# Reading a Mixed Surface: A Nanobody Against a Glutaredoxin Domain

The target is a glutaredoxin domain-containing protein from a eukaryote, and the binder is a nanobody, a single antibody domain that recognises its partner mainly through three loops, CDR1, CDR2 and CDR3.

Target sequence: MLEKSGTLAEDIVWSAINQNSLVLFSKSYCPYCKKTKETLAALGAKPLVFELDLREDGAAIQAFLFRLTRQSTVPNLFIKTKSVGGNDDVQALQRSGELVERLKKVRAIV

Starting binder sequence: QVQLQESGGGLVQPGGSLRLSCAASGTVSLTNAVGWYRQAPGKERELVASINKHGLILYAESVEGRFTISRDNVKNTLYLQMNSLKPEDTAMYYCRDYFSKSWGQGTQVTVSS

Residues are numbered sequentially along each chain as shown, not by an antibody scheme. Structures and outcomes alike are computed: a prediction model's view of the interface, not a laboratory assay, decides how each candidate is labelled.

The site poses a chemical problem because it is so mixed. On the target, the greasy side chains of L8, W14, F64 and L68 lie among the acids E10 and D11 and the polar residues T7, S15, N18, Q19 and T81. A binder must bury the first group without leaving the others poorly matched. In the starting design, CDR2 residues S50, N52 and L56 touch target W14, while L58 meets F64. From CDR3, R96 forms a salt bridge with D11, Y98 covers E10, D11 and W14, and K101 hydrogen-bonds to T7. Each candidate below is compared with the best design so far.

## L to I at position 58

With L to I at position 58, the overall complex is predicted to be much more loosely bound. L58 sits in CDR2, where it rested against the target's F64. The model found no placement of the isoleucine variant that it trusted, so there are no new contacts to compare. Both side chains are greasy and similar in size, so the inference is that shape matters here: isoleucine branches closer to the backbone. The starting design remained the best design so far.

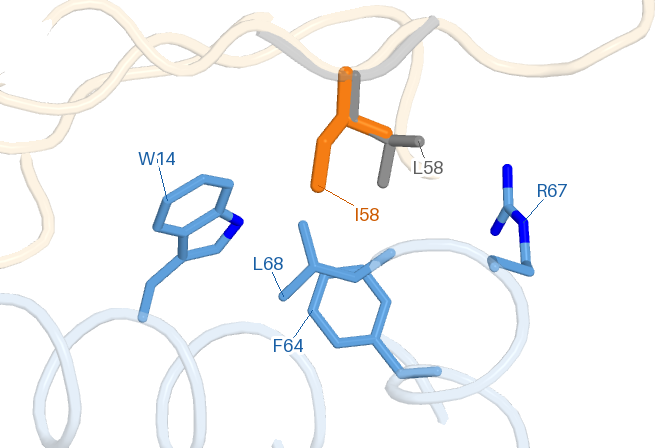
Close-up of L to I at position 58, with the old side chain in gray, the new one in orange and target residues W14, F64, R67 and L68 in blue. These views use one predicted model apiece and draw its polar contacts as dashes; the text counts only contacts that most of the models share.

## L to F at position 56

Judged against the running best, L to F at position 56 confers greatly diminished predicted binding to the target. This CDR2 leucine had been lodged against W14 and L68 of the target, a thoroughly greasy pairing. Phenylalanine is greasy too, but larger and flatter, and the model could not settle on a pose for it. A plausible reading is that the space suits leucine's bulk better than a ring. The swap was dropped.

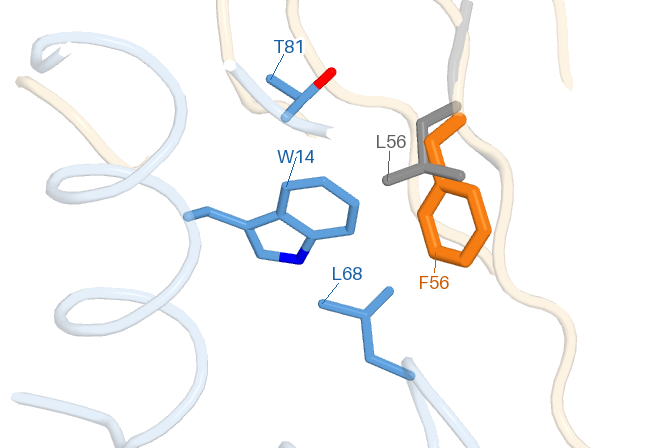
L to F at position 56, with the variant laid onto the earlier design's pose beside target residues W14, L68 and T81.

## S to R at position 50

In this model, S to R at position 50 appears to leave the binder far worse at binding the target. S50, also in CDR2, is a small residue that lay against W14. Arginine is long and positively charged, and the prediction offered no reliable arrangement for it. Acids E10 and D11 are part of the site, yet their presence did not rescue the candidate. Probably the added bulk beside the tryptophan was the difficulty. Serine stayed.

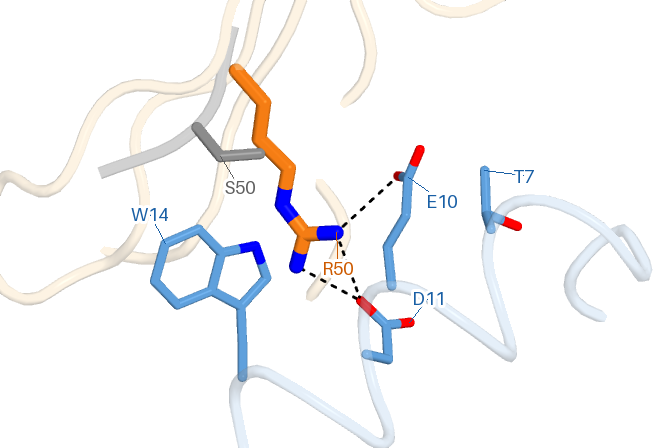
Close-up of S to R at position 50, with target residues T7, E10, D11 and W14.

## L to R at position 56

Annotation for the binder: L to R at position 56 makes it bind the target much worse, as predicted. The original leucine shared a greasy contact with target residues W14 and L68. Arginine brings a charge and extra length to that spot, and again no dependable pose emerged. Burying a charge against greasy neighbours is usually costly, which probably contributed. Leucine was kept, and the starting design was still the one to beat.

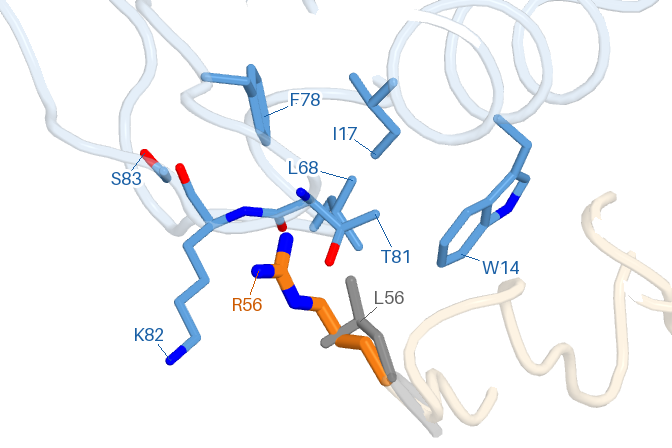
L to R at position 56, with the variant laid onto the earlier design's pose near target residues W14, I17, L68, F78, T81, K82 and S83.

## N to D at position 32

With N to D at position 32, the overall complex is predicted to be more tightly bound. N32 lies in CDR1 and had only a marginal contact with the target's N18; D32 rests firmly against it. The two side chains are nearly the same size, but aspartate carries a negative charge, which may suit the polar amide of N18. The gain was not free of losses, since K53 gave up its contact with N18 and H54 its contact with T81. The contacts therefore explain the result only in part. This candidate became the best design so far.

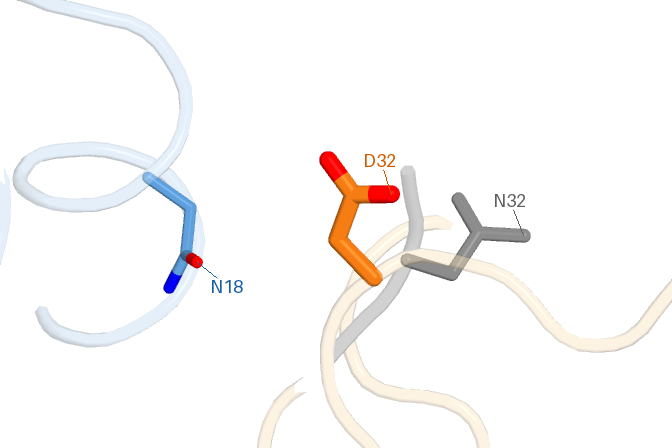
Close-up of N to D at position 32, facing target residue N18.

## Y to F at position 98

Judged against the running best, Y to F at position 98 confers greatly diminished predicted binding to the target. Position 98 is in CDR3, and its ring lay across E10, D11 and W14 of the target. Phenylalanine kept all three contacts. The swap removes only a hydroxyl group, so the loss of that polar group is the natural suspect, but the listed contacts do not show how it would matter. Tyrosine was retained in the best design so far.

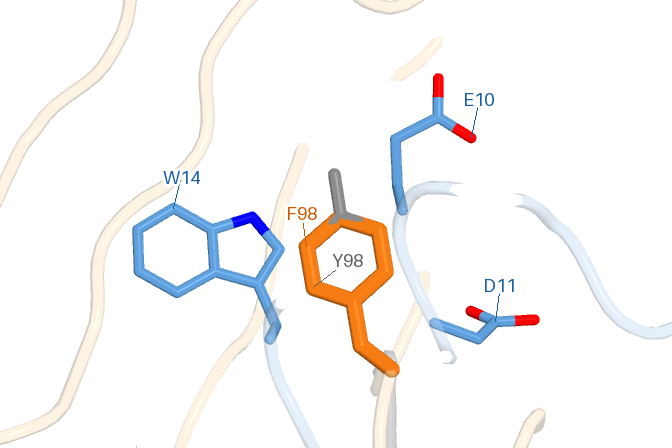
Close-up of Y to F at position 98, with target residues E10, D11 and W14.

## F to I at position 99

In this model, F to I at position 99 appears to leave the binder better at binding the target. F99, the next residue along CDR3, touched S15, N18 and Q19, all polar residues of the target. I99 still reached S15 and Q19 but let go of N18. A better prediction with fewer contacts is a reminder that counting neighbours is not enough. Perhaps a large aromatic ring gained little from such polar company, and a smaller side chain sufficed. Isoleucine was carried forward.

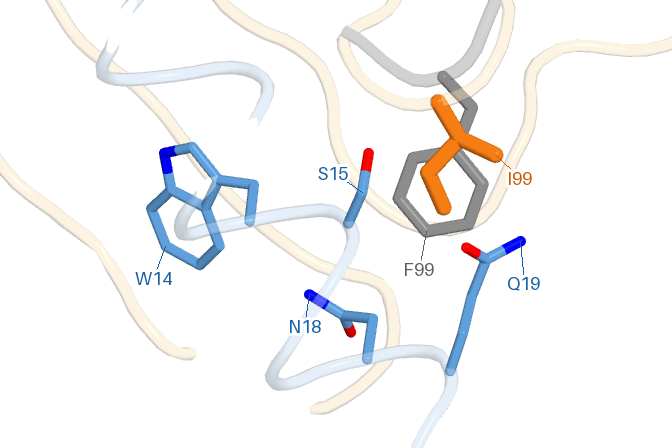
Close-up of F to I at position 99, with target residues W14, S15, N18 and Q19.

## K to D at position 53, H to D at position 54 and Y to F at position 98

Annotation for the binder: this trio of swaps makes it bind the target better, according to the prediction. In CDR2, neither K53 nor its replacement D53 held a steady contact with the target. H54 had only grazed N18 and T81, whereas D54 formed a hydrogen bond to T81, a reasonable match between polar groups. In CDR3, F98 covered E10, D11 and W14 just as tyrosine had.

Elsewhere, binder residue L47 gained contact with F64 and W103 with K4, while R96 lost its hydrogen bond to the backbone of G6 and I99 its contact with Q19. Because the three swaps arrived together, none can be credited alone. All three entered the best design so far.

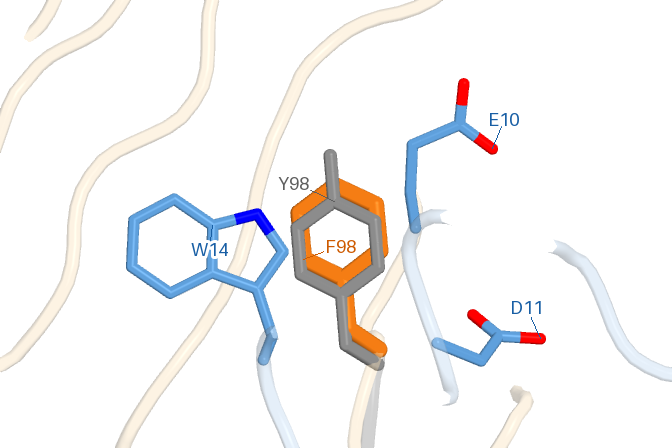
Close-up of Y to F at position 98 from the triple swap, with target residues E10, D11 and W14.

## S to A at position 50, D to E at position 54 and L to I at position 58

With these three CDR2 swaps, the overall complex is predicted to be much more loosely bound. A50 still touched W14, and E54 kept the hydrogen bond to T81 while adding a closer contact with it. I58 held F64 and L68 but lost R67, which L58 had also reached. Away from the swaps, Y37 lost its hydrogen bond to E10 and W103 its contact with K4. Isoleucine's different shape at position 58 may have contributed, but the combination does not isolate a cause. None of the three was kept.

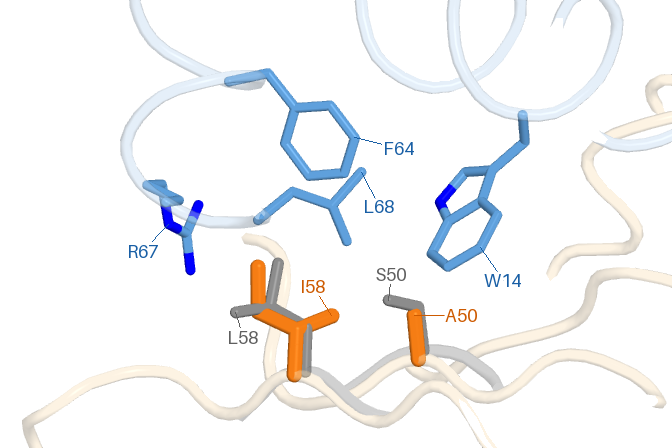
Close-up of S to A at position 50 and L to I at position 58, with target residues W14, F64, R67 and L68.

## F to Y at position 98

Judged against the running best, F to Y at position 98 confers essentially no change in predicted binding to the target. Either ring lies against E10, D11 and W14. With tyrosine, L47 lost its contact with F64, with no clear effect on the outcome. In this setting the hydroxyl seems to add little, unlike in the earlier design where removing it looked costly. The value of that group thus appears to depend on the surrounding sequence. Phenylalanine stayed in the best design so far.

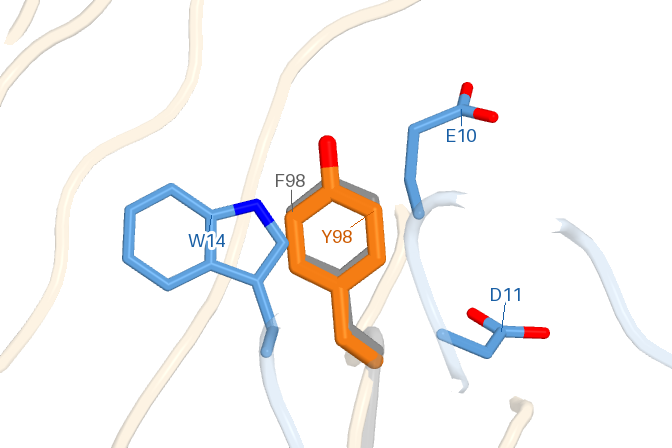
Close-up of F to Y at position 98, with target residues E10, D11 and W14.

## F to I at position 98

In this model, F to I at position 98 appears to leave the binder far worse at binding the target. Isoleucine kept D11 and W14 but lost E10. Three framework residues also lost contacts: Y37 with L8, R45 with L2 and L47 with F64. Isoleucine is greasy but has no aromatic ring, and a flat ring is probably the better partner for the target's tryptophan. The swap was set aside.

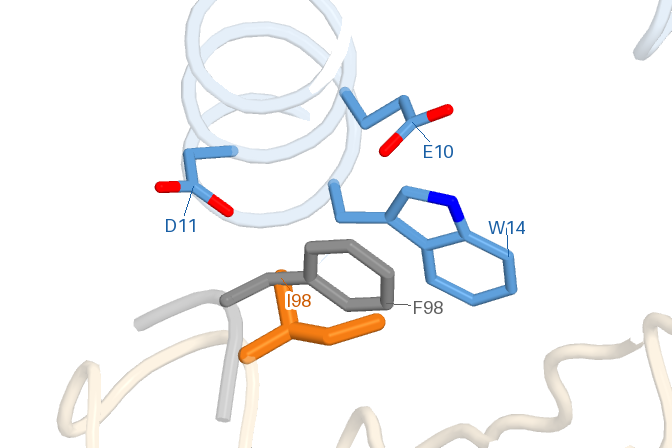
Close-up of F to I at position 98, with target residues E10, D11 and W14.

## D to F at position 32

Annotation for the binder: D to F at position 32 makes it bind the target worse, by the model's estimate. D32 in CDR1 met N18 alone; F32 met both N18 and Q19. The extra contact did not bring a better prediction. A likely reason is that a bulky, greasy ring is a poor match for two polar amide side chains. Aspartate held its place.

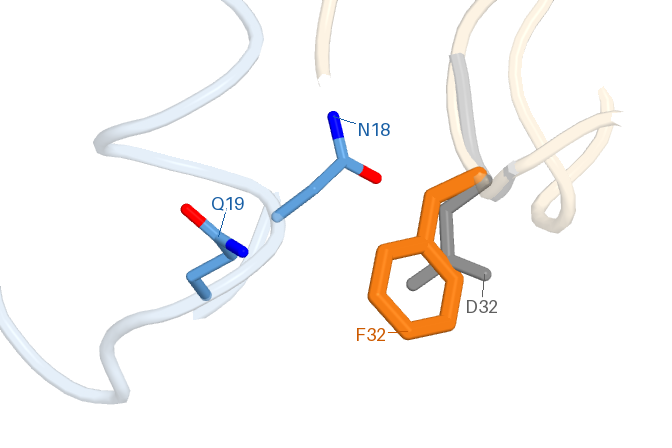
Close-up of D to F at position 32, with target residues N18 and Q19.

## F to V at position 98

With F to V at position 98, the overall complex is predicted to be much more loosely bound. The small valine touched only D11, giving up both E10 and W14. A33 also lost W14, Y37 its hydrogen bond to E10, and R45 its contact with L2, while I99 regained Q19. Valine is probably too small, and lacks the ring, to cover the tryptophan. Phenylalanine remained.

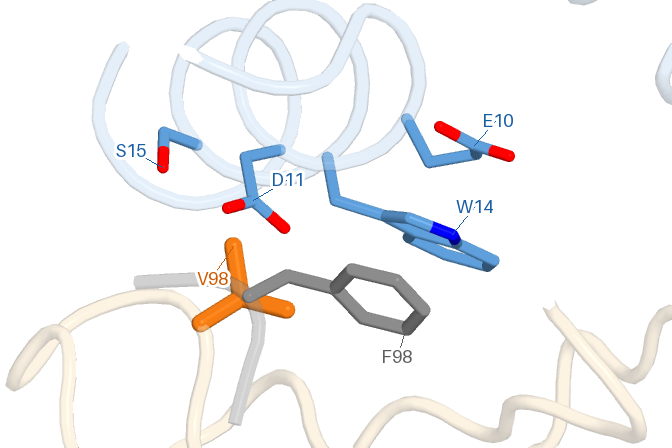
Close-up of F to V at position 98, with target residues E10, D11, W14 and S15.

## N to S at position 52, Y to H at position 59 and F to H at position 98

Judged against the running best, this trio confers greatly diminished predicted binding to the target. In CDR2, N52 had touched W14 and N18 and hydrogen-bonded to N18; the shorter S52 kept only W14. Y59 had barely met R67, and H59 had no steady contact. In CDR3, H98 lost E10 but kept D11 and W14, with a hydrogen bond to D11 and another from its own backbone to S15.

There were other gains, a salt bridge from E61 to R70 and a hydrogen bond from R96 to the backbone of G6. Against them, D32 lost N18, L58 lost R67 and W103 lost L2. The new polar contacts evidently did not compensate, though which swap did the harm is unresolved. The best design so far was unchanged.

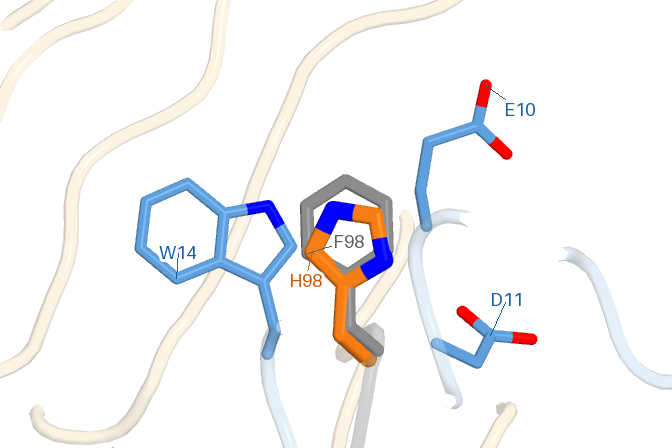
Close-up of F to H at position 98 from the triple swap, with target residues E10, D11 and W14.

## D to H at position 32, D to Q at position 54 and R to H at position 96

In this model, the three swaps together appear to leave the binder worse at binding the target. H32 still touched N18, but Q54 lost the hydrogen bond to T81 and merely brushed it. In CDR3, R96 had contacted L8 and formed a salt bridge with D11; H96 kept only a hydrogen bond to D11. The backbone of F98 gained a hydrogen bond to S15. Histidine is shorter than arginine and less reliably charged, which may explain the weaker hold on D11, but the overall result belongs to the group. All three original residues stayed.

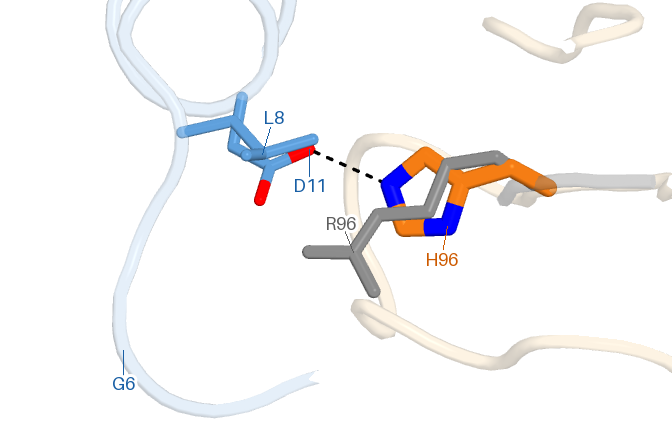
Close-up of R to H at position 96 from the triple swap, with target residues G6, L8 and D11.

## D to G at position 54, L to F at position 58 and K to R at position 101

Annotation for the binder: these swaps together make it bind the target much worse, the model predicts. Glycine has no side chain to replace D54's hydrogen bond to T81. F58 kept R67 and L68 but lost F64. In CDR3, R101 preserved the hydrogen bond to T7 and shifted its remaining contact from T7 to D11. D32 also lost N18, R96 lost L8 and W103 lost K4. Several anchors weakened at once, so no single swap can be blamed. The candidate was not adopted.

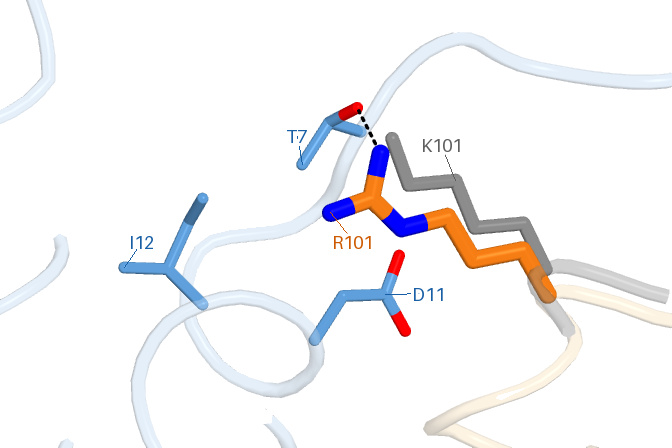
Close-up of K to R at position 101 from the triple swap, with target residues T7, D11 and I12.

## The best design overall

The best design overall is the candidate that combined D53, D54 and F98 with the earlier D32 and I99. It is predicted to bind far better than the starting design, and the model is confident of its interface.

Final binder sequence: QVQLQESGGGLVQPGGSLRLSCAASGTVSLTDAVGWYRQAPGKERELVASINDDGLILYAESVEGRFTISRDNVKNTLYLQMNSLKPEDTAMYYCRDFISKSWGQGTQVTVSS

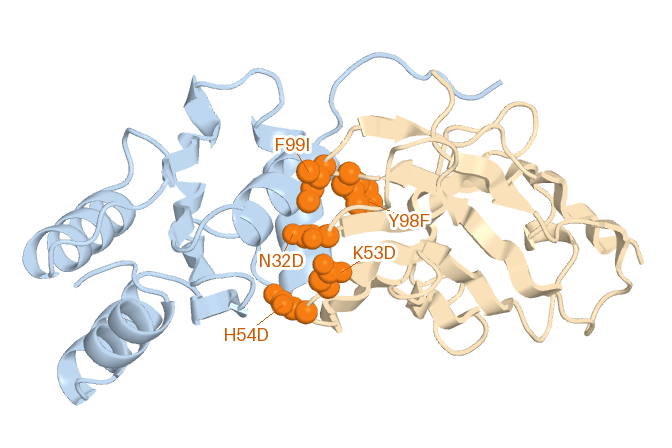
The whole final complex, with the target in pale blue, the binder in pale orange and the side chains that differ from the start as orange spheres.

## What this target wants from a binder

The predictions favor a binder built around the target's W14. Position 98 should carry an aromatic ring: phenylalanine and tyrosine were about equal in the final setting, although tyrosine was strongly preferred in an earlier one. Isoleucine and valine fared much worse there, and histidine appeared only in a losing combination. Position 56 favors leucine over phenylalanine or arginine. Position 50 favors small serine over arginine, while alanine was never tested alone.

Leucine is also the safest choice at position 58, against F64, R67 and L68. Isoleucine alone was much worse in the starting design, and both isoleucine and phenylalanine appeared in losing groups later.

Around this greasy core, polar chemistry should match polar chemistry. Aspartate at position 32 was favored over asparagine and phenylalanine beside N18, and at position 99 isoleucine was favored over phenylalanine. Keeping R96 near D11, K101 near T7, N52 near N18 and D54 near T81 is sensible, but their replacements were tested only in groups, so these preferences are tentative. The benefit of D53 is likewise unproven, since it made no steady contact. What the predictions advise against is bulk or charge at positions 50 and 56, loss of the ring at position 98, and the assumption that more contacts must mean stronger binding.